Designing a nanobody against a TF-B3 domain-containing protein

The surface we are looking at runs from a short helix and the loop after it, across several strands, to a hairpin. It belongs to our target, a TF-B3 domain-containing protein from Malvaceae. All structures and binding outcomes here were predicted by a model, and none was measured at the bench.

Here is the target: MASFTKELSEVDAKKQMAIPSNFVEHLPSHGGGNTIYLPVVDVDGKVWRFGYYTRSGENSQYPKPVFQGDWHQFVKAKKLVAGDQIIFRIERDAAGHERYTIAAQKPTKLFGHVLDWGKEF

And here is the starting nanobody: EVQLVESGGGLVKPGGSLRLSCAASGFTVSNYHLAWFRQAPGKEREFVSKILSSGLTYYADSVKGRFTISRDNAKNSLYLQMNSLRAEDTAVYYCARQTIGPVYLDYIWGQGTLVTVSS

Predicted structure:
């Protein structure tokens, strides 16, 4: 049911993806720790283990949770760059169980403007 | 060992109220997302309500405005206040703690408590 769509920044594509603040409440709790690993399924059915990390509050007034870990491998495998888009969803499968899924899209541009987003991959 | 024990089920007339309790052990309730589900005879288990570790709450459309989920961190317990009960609310009610499986979001379940709403 819940989802977010994000056009990747350079930092998102090269380092770690900042999670939109309005989606954090839909992610699992850390159970008292700083990092948990989320299974995230792509369009091809591959399960990635994204590190869902939130910096402890020691030296950050506004900590920004991020995806890391297999996120880097996902970006490399899908050949994503800044300006590409991802869609992150909570989906219910045919058996009624909920899981996280991710898809990517490339922009179709004309004269530098995004006209449309391509097929999910 | 993680355990969830429901109580408070019983027989109640339509329009009545009932309060379910869930005593948790082996973990701190405020660190986890917790939920109530129910299963009527011959039907699949269905979502009723959840409370996130943050305190944010969610309800199935069928129970909105009638049921209230809450927790007491000092007693390490989860509750479901059920008002304006209807025959369709008859089910075994389960307390659950959300977990992360290898692919799916999953739950650790209690054994359930029966609620019967009958004229």
């Amino acid at each position: 049911m819940a989802s977010f769509t994000k056009e990747l920044s350079e930092v998102d594509a090269k380092k770690q993806m900042a999670i939109p603040s309005n989606f954090v409440e839909h992610l699992p709790s850390h159970g008292g720790g700083n990092t948990i690993y989320l299974p995230v399924v792509d369009v091809d059915g591959k399960v990635w283990r994204f590190g869902y990390y939130t910096r402890s509050g020691e030296n950050s007034q506004y900590p920004k949770p991020v995806f890391q870990g297999d996120w880097h491998q996902f970006v490399k495998a899908k050949k994503l760059v800044a300006g590409d888009q991802i869609i992150f969803r909570i989906e219910r499968d045919a058996a009624g169980h909920e899981r996280y899924t991710i898809a990517a899209q490339k922009p179709t541009k004309l004269f530098g403007h995004v006209l449309d987003w391509g097929k999910e991959f | 060992e993680v355990q969830l024990v429901e109580s408070g089920g019983g027989l109640v007339k339509p329009g009545g109220s009932l309060r379910l309790s869930c005593a948790a052990s082996g973990f701190t309730v405020s660190n986890y997302h917790l939920a109530w589900f129910r299963q009527a005879p011959g039907k699949e288990r269905e979502f009723v309500s959840k409370i996130l570790s943050s305190g944010l709450t969610y309800y199935a459309d069928s129970v909105k405005g009638r049921f209230t989920i809450s927790r007491d961190n000092a007693k390490n317990s989860l509750y479901l206040q059920m008002n304006s009960l209807r025959a369709e609310d008859t089910a075994v009610y389960y307390c659950a703690r959300q977990t992360i499986g290898p692919v799916y979001l999953d739950y650790i379940w209690g054994q359930g408590t029966l609620v019967t709403v009958s004229s």

Numbering is sequential along each chain and follows no antibody scheme. Every substitution was made in the nanobody, on the best design so far, which I will call the template.

Trial 1 made Thr99→Val and Tyr104→Arg in CDR3. Versus the template, this variant was predicted to be the stronger binder, and it became the new template. Position 99 had no lasting contact either way. Arginine kept tyrosine's packing against target His97 and Arg99, but not Glu98, which now formed a salt bridge with binder Lys50. Framework Phe37 and Phe47 reached the target's hairpin while CDR1 lost some packing, so the gain may have come from across the interface.

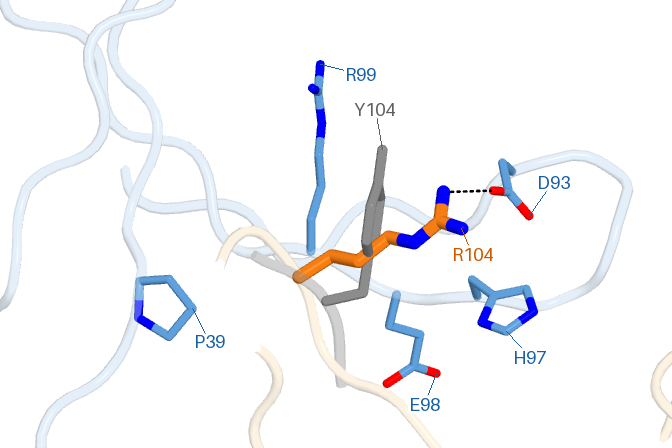
Tyr104→Arg is shown with the old side chain gray, the new one orange, and target residues including His97, Glu98 and Arg99 blue. Here and below, any dashes link polar atoms that lie close in one sampled model; only those that persist from model to model count as bonds in the text.

Following Pro102→Glu and Asp106→Glu in CDR3, in trial 2, the target was expected to be bound less well, so the template stayed. Position 102 kept its backbone hydrogen bond to target Arg49. Position 106 lost a faint contact with target His97, and binder Phe37 left target Gly96, small losses that may explain the drop.

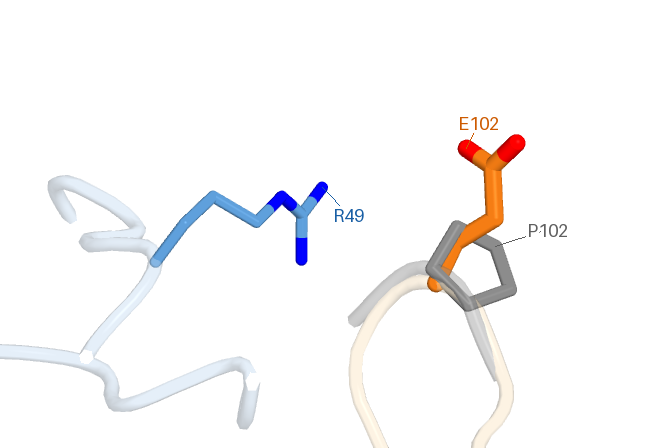
Pro102→Glu is shown beside target Arg49.

In trial 3's variant, His33→Tyr with Arg104→Ala, the modelled attachment was far weaker than the template's. No reliable pose emerged. In CDR1, His33 had hydrogen-bonded to the backbone of target Glu25 and Leu27, where a longer tyrosine may not fit. Alanine also removed most of the side chain lying against target His97 and Arg99. Either could be responsible.

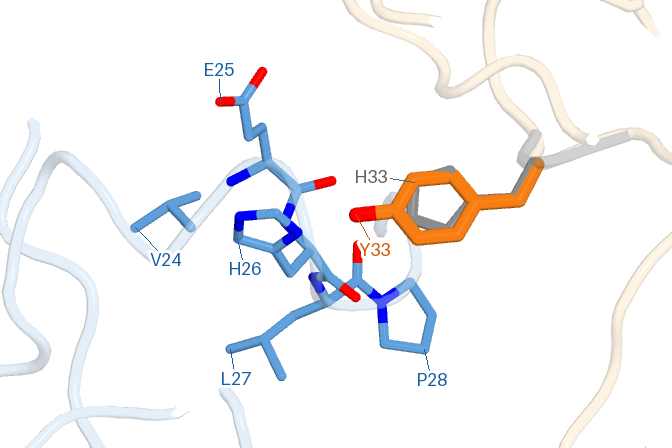
His33→Tyr is laid onto the earlier pose, near target Glu25 and Leu27.

Trial 4, Lys50→Ser in CDR2 with Ile100→Leu in CDR3, gave a weaker predicted binder than the template. Serine lost the salt bridge to target Glu98. The nanobody shifted, and position 100 traded target Pro28 and Pro39 for Asp42, Val43 and Thr101, apparently a poor exchange.

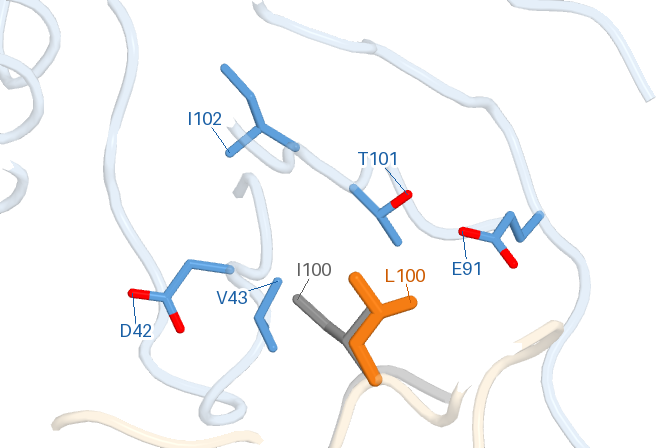
Ile100→Leu is shown near target Asp42, Val43 and Thr101, with the old binder laid onto the new pose.

After Lys50→His and Leu105→His in trial 5, the target was predicted to be bound far worse. The model could not place this variant with confidence. In CDR3, Leu105 had paired backbones with target Glu98 and rested against Tyr100. Histidine is more polar than leucine and, being mostly neutral, probably also a poor replacement in Lys50's salt bridge.

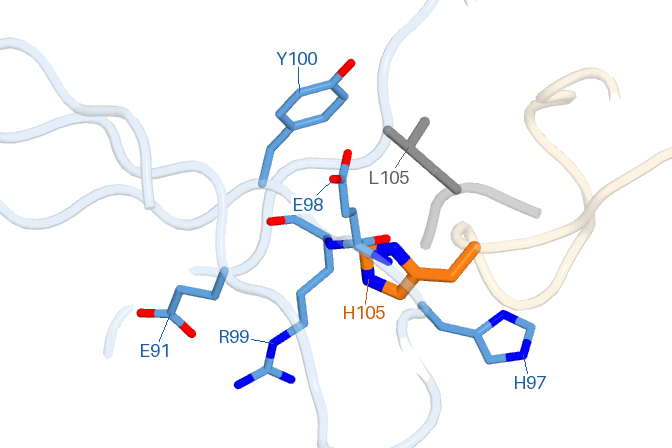
Leu105→His is laid onto the earlier pose, near target Glu98 and Tyr100.

With Asn31→Asp in CDR1 and the reversal Arg104→Tyr, in trial 6, the computed attachment was weaker than the template's. Tyrosine still lay against target His97 and Arg99, but the pose moved. CDR1 gained contacts around target Gly31, while binder Phe37, Phe47 and Lys50 lost their hairpin partners. This roughly undid trial 1, suggesting that the hairpin was the more valuable hold.

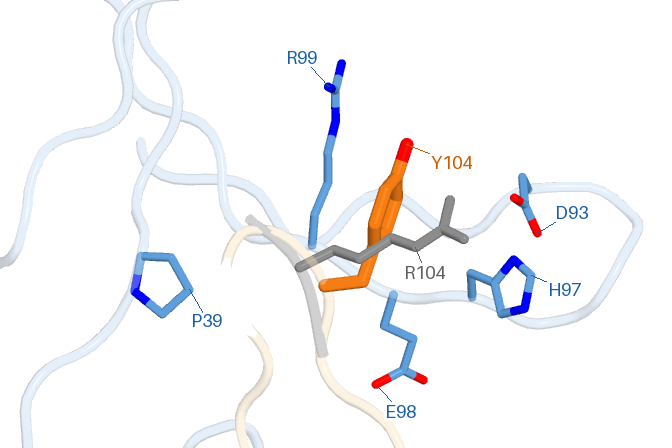
Arg104→Tyr is shown beside target His97 and Arg99.

Trial 7 paired Ile100→Pro with Arg104→Tyr, giving a much weaker predicted binder than the template. Isoleucine had nestled against target Pro28 and Pro39, whereas proline only grazed Tyr37 and Pro39. Tyrosine added contact with target Glu98, but binder Phe47 left target Arg92. Lost hydrophobic packing and a constrained loop may both have contributed.

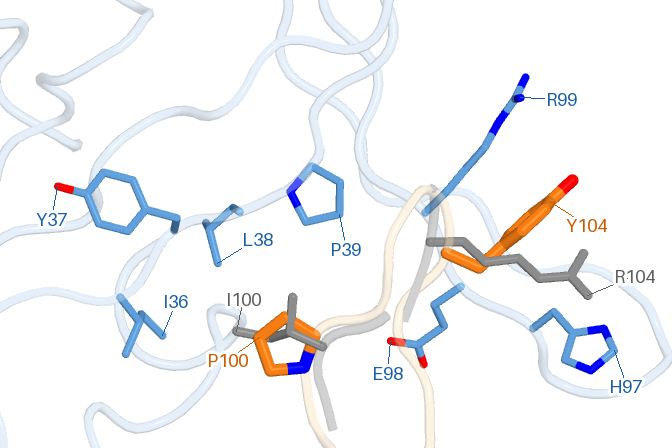
Arg104→Tyr and Ile100→Pro are shown with target Tyr37, Pro39, His97 and Arg99.

Following Gly101→Asn and Val103→Ile in trial 8, the target was expected to be bound far worse. There was no dependable pose. Both original CDR3 residues had only brushed the target, around Pro39, so their contacts explain little. Perhaps the loop needed glycine's flexibility, or lacked room for larger side chains.

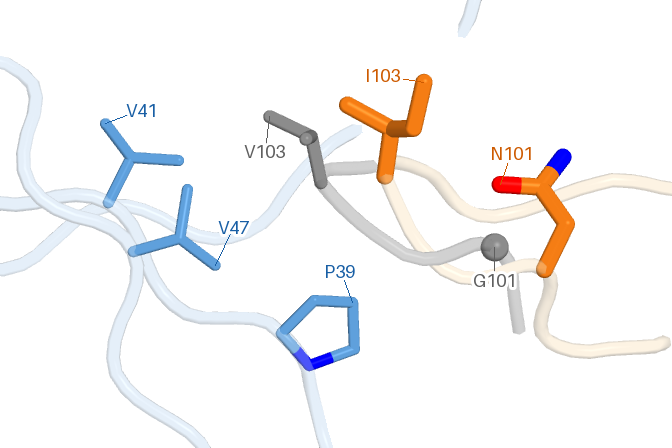
Val103→Ile and Gly101→Asn are shown with target Pro39, Val41 and Val47.

In trial 9's variant, Leu52→Tyr with Tyr58→Lys in CDR2, the modelled attachment was weaker than the template's. Leucine had covered target Glu25 and His26, but tyrosine kept only His26. Position 58 still just skimmed that histidine. A new hydrogen bond from binder His33 to the target's His26 backbone apparently did not compensate.

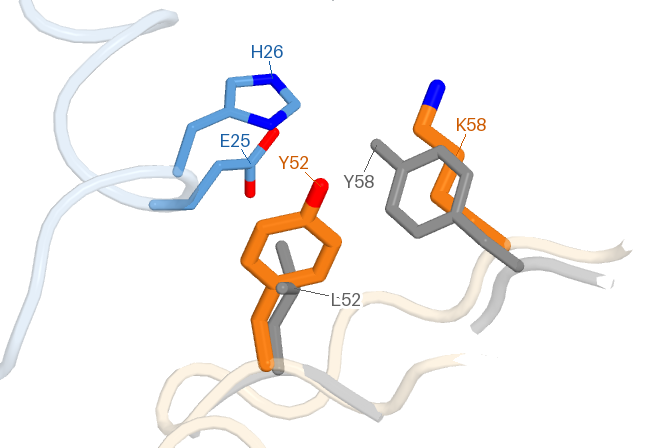
Leu52→Tyr and Tyr58→Lys are shown beside target Glu25 and His26.

Trial 10 combined Leu56→Ser in CDR2 with Pro102→Glu. Versus the template, it was the stronger predicted binder, and both substitutions were kept. Leucine had hardly reached the target's helix, while serine hydrogen-bonded to its Glu25. Position 102 retained its backbone bond to target Arg49, though binder Arg104 left target His97. A hydroxyl suits a carboxylate, which is a plausible explanation, but neither substitution was tested alone.

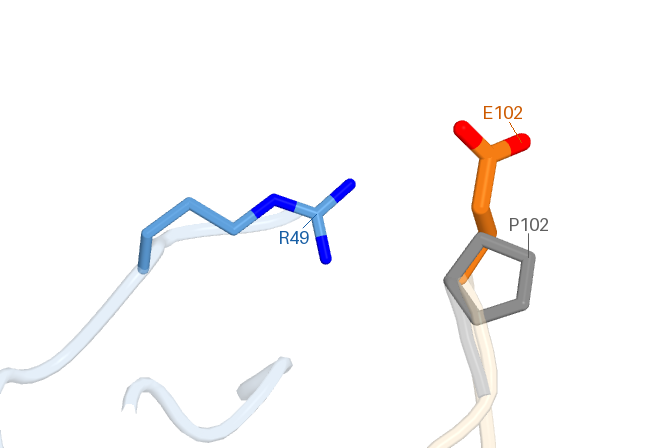
Pro102→Glu is shown with target Arg49.

After Gln98→Asn and Gly101→Trp in CDR3, in trial 11, the target was predicted to be bound far worse than by the new template. Binder Gln98 had hydrogen-bonded to target Glu98, but the shorter asparagine lay against target Pro28 instead. Tryptophan found no stable partner. The pose shifted, again gaining CDR1 contacts while losing framework contacts with the hairpin.

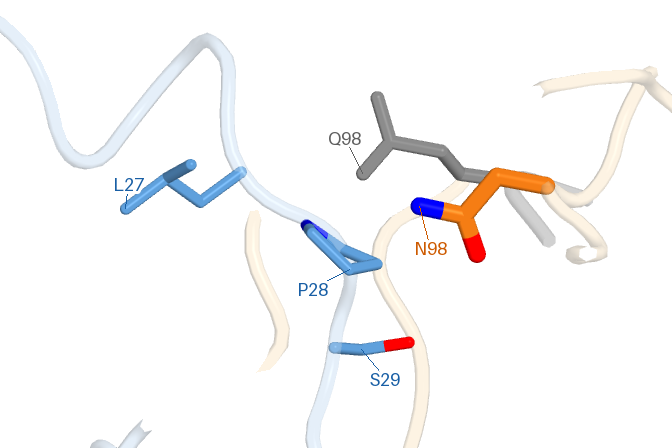
Gln98→Asn is shown near target Pro28, with the old binder laid onto the new pose.

With Ile100→Trp and Glu102→Tyr in trial 12, the computed attachment was far weaker. No trustworthy pose was found. Two bulky rings may have crowded a stretch of CDR3 that had fitted against target Pro28 and Pro39 and bonded to Arg49.

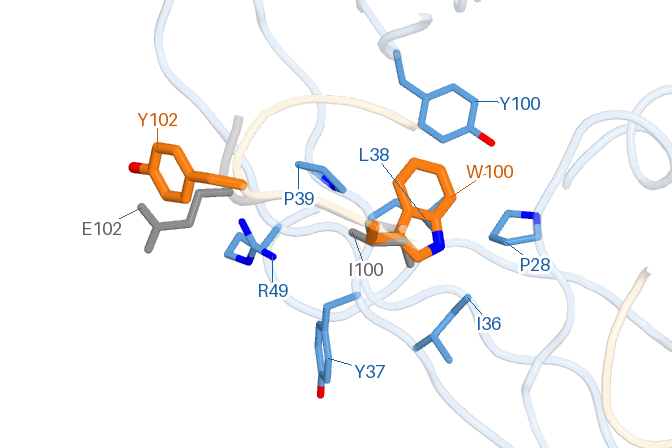
Ile100→Trp and Glu102→Tyr are shown with target Pro28, Pro39 and Arg49.

Trial 13 applied Ile100→Pro and Arg104→Tyr to the current template, and gave a much weaker predicted binder. Tyrosine gained a hydrogen bond to target Asp93, but proline made only glancing contacts around target Pro28 and Pro39. Binder Phe37 and Tyr107 also left the hairpin. Extra contacts at one position did not rescue the pair.

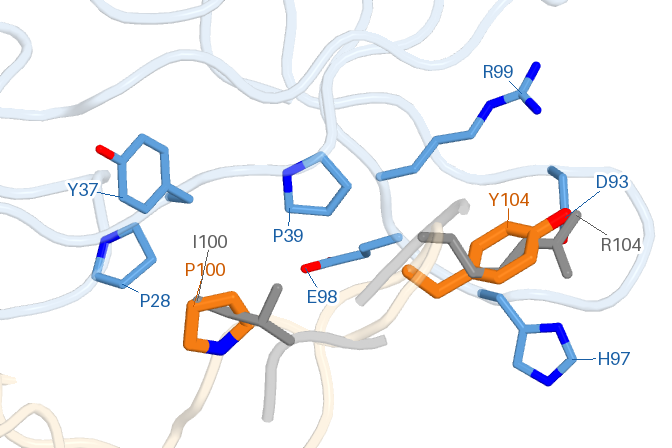
Arg104→Tyr and Ile100→Pro are shown with target Pro28, Pro39, Asp93 and His97.

Following Ser56→Arg and Tyr58→Pro in trial 14, the target was expected to be bound less well. Arginine replaced the hydrogen bond to target Glu25 with a salt bridge, but proline made no lasting contact and binder Leu52 lost target His26. Proline may have distorted CDR2, or the long arginine may have fitted less neatly.

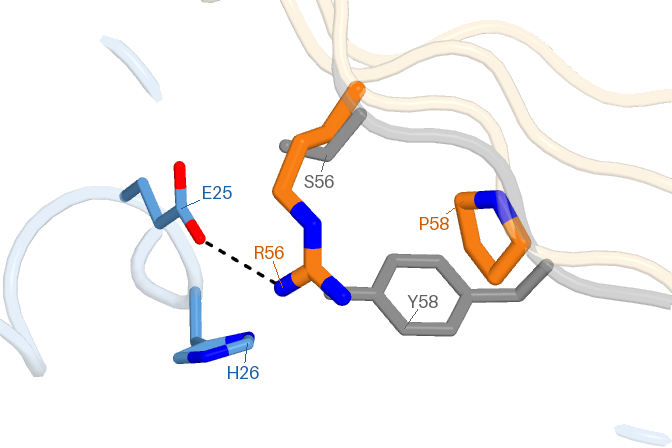
Ser56→Arg and Tyr58→Pro are shown beside target Glu25 and His26.

In trial 15's variant, Gln98→Asn with Tyr107→Thr, the modelled attachment was far weaker than the template's. Its placement was uncertain. Both CDR3 side chains became shorter, plausibly sacrificing glutamine's hydrogen bond to target Glu98 and tyrosine's packing against target His97.

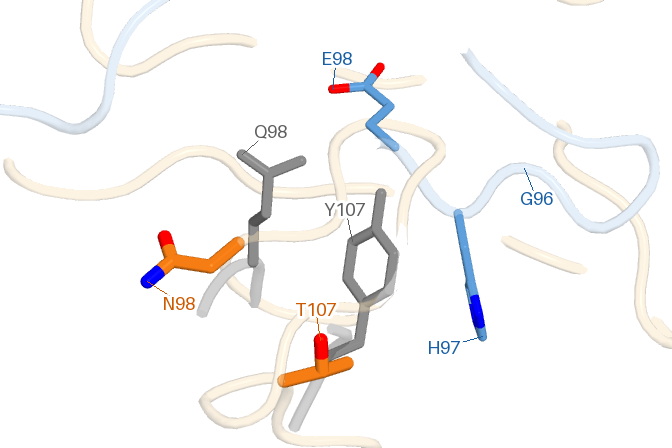
Gln98→Asn and Tyr107→Thr are laid onto the earlier pose, near target His97 and Glu98.

Trial 16 made Tyr58→Glu and Asp106→Glu. This was predicted to be the stronger binder, and it replaced the template. Position 58 went from grazing the target's helix to a salt bridge with target Arg92, which may have outweighed repulsion from nearby target Glu98. Position 106 stayed in faint contact with target His97, and binder Arg104 regained its packing there.

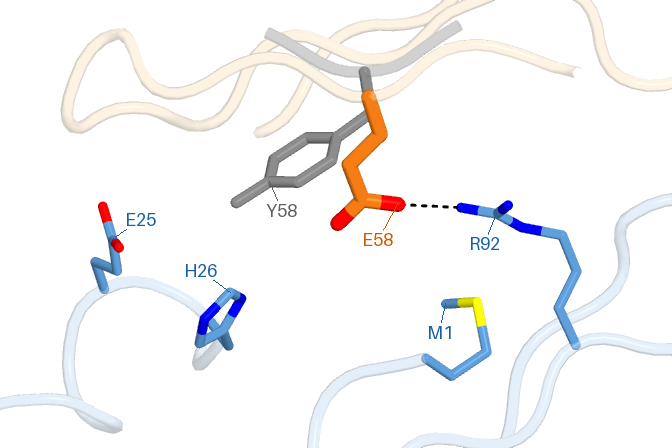
Tyr58→Glu is shown with target Glu25, His26 and Arg92.

After Leu52→Met and Glu106→Ala in trial 17, the target was predicted to be bound worse than by that template. Methionine kept leucine's partners, target Glu25 and His26. Both position 106 and binder Arg104 lost touch with target His97, hinting that glutamate had helped position the loop.

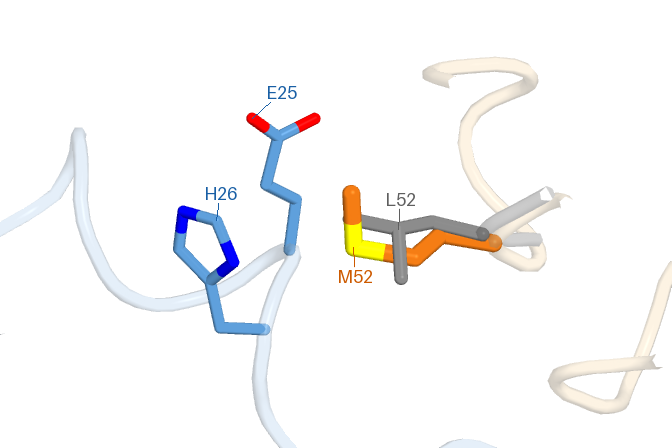
Leu52→Met is shown beside target Glu25 and His26.

With Asn31→Gln and Leu105→Trp in trial 18, the computed attachment was far weaker. Position 31 still brushed target Ser29. Tryptophan kept leucine's contacts with target Glu98 and Tyr100, and even added Pro28. The contacts do not explain this result.

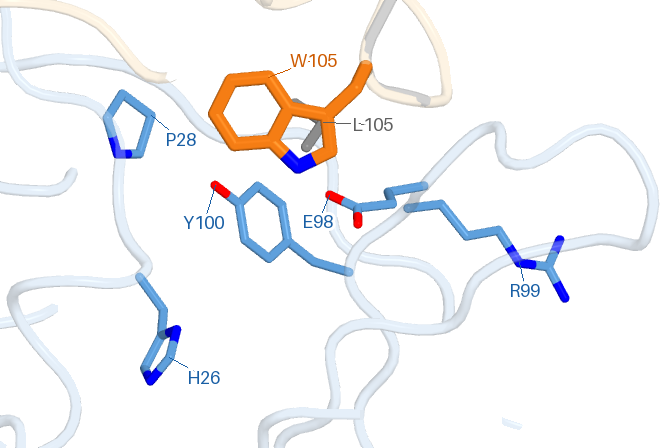
Leu105→Trp is shown with target Pro28, Glu98 and Tyr100.

Trial 19, Ser54→Arg in CDR2 with Gly101→Tyr, gave a much weaker predicted binder than the template. Arginine stayed against target Glu25 but lost serine's hydrogen bond and formed no salt bridge. Tyrosine found no steady partner, and neighbouring Ile100 lost target Pro28. Added bulk may have unsettled both loops.

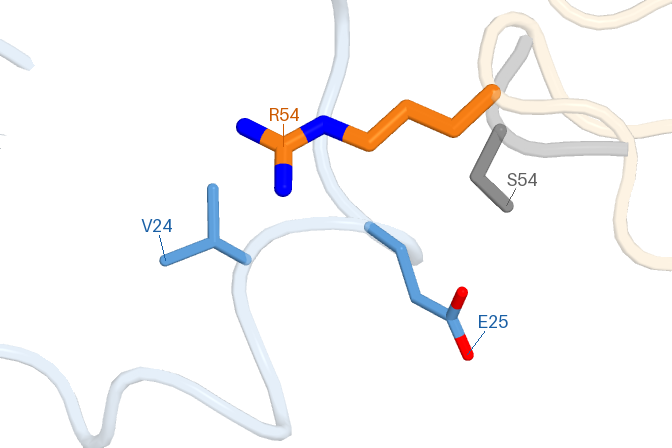
Ser54→Arg is shown beside target Val24 and Glu25.

The best design, then, came from trial 16 and was predicted to bind far better than the start. It carried Leu56→Ser, Tyr58→Glu, Thr99→Val, Pro102→Glu, Tyr104→Arg and Asp106→Glu. The substitutions at 102 and 106 had lost together in trial 2, so a losing pair need not rule out its members.

Here is its sequence: EVQLVESGGGLVKPGGSLRLSCAASGFTVSNYHLAWFRQAPGKEREFVSKILSSGSTEYADSVKGRFTISRDNAKNSLYLQMNSLRAEDTAVYYCARQVIGEVRLEYIWGQGTLVTVSS

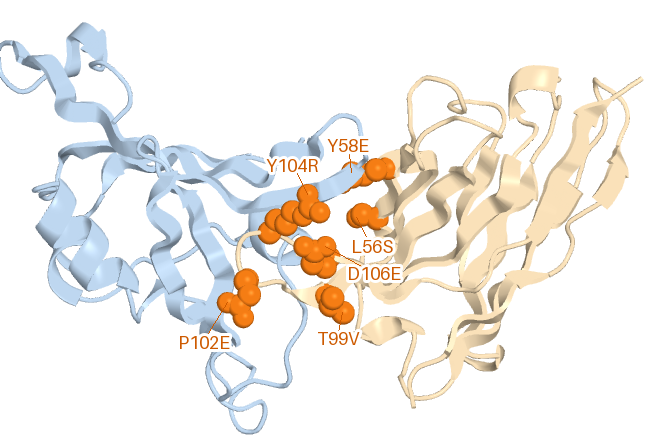
The whole final complex is shown with the target pale blue, the binder pale orange, and side chains that differ from the start as orange spheres.

So what does this target want? At its helix, the predictions favored hydrogen bonds from binder His33, Ser54 and Ser56, with Leu52 packed alongside. They favored medium-sized hydrophobic residues in CDR3, with Ile100 on target Pro28 and Pro39, and Leu105 on target Glu98 and Tyr100. At the hairpin, they favored binder Lys50 and Gln98 facing target Glu98, Glu58 facing target Arg92, and Arg104 against target His97 and Arg99, supported by framework Phe37 and Phe47. Binder Glu102 added a salt bridge to target Arg49 in the best design.

The predictions went against variants with proline at binder position 100, tryptophan at 100 or 105, larger residues in place of Gly101, arginine at 54 or 56, or a pose that traded the hairpin for CDR1 contacts. Since substitutions always came in pairs, each of these preferences remains an inference.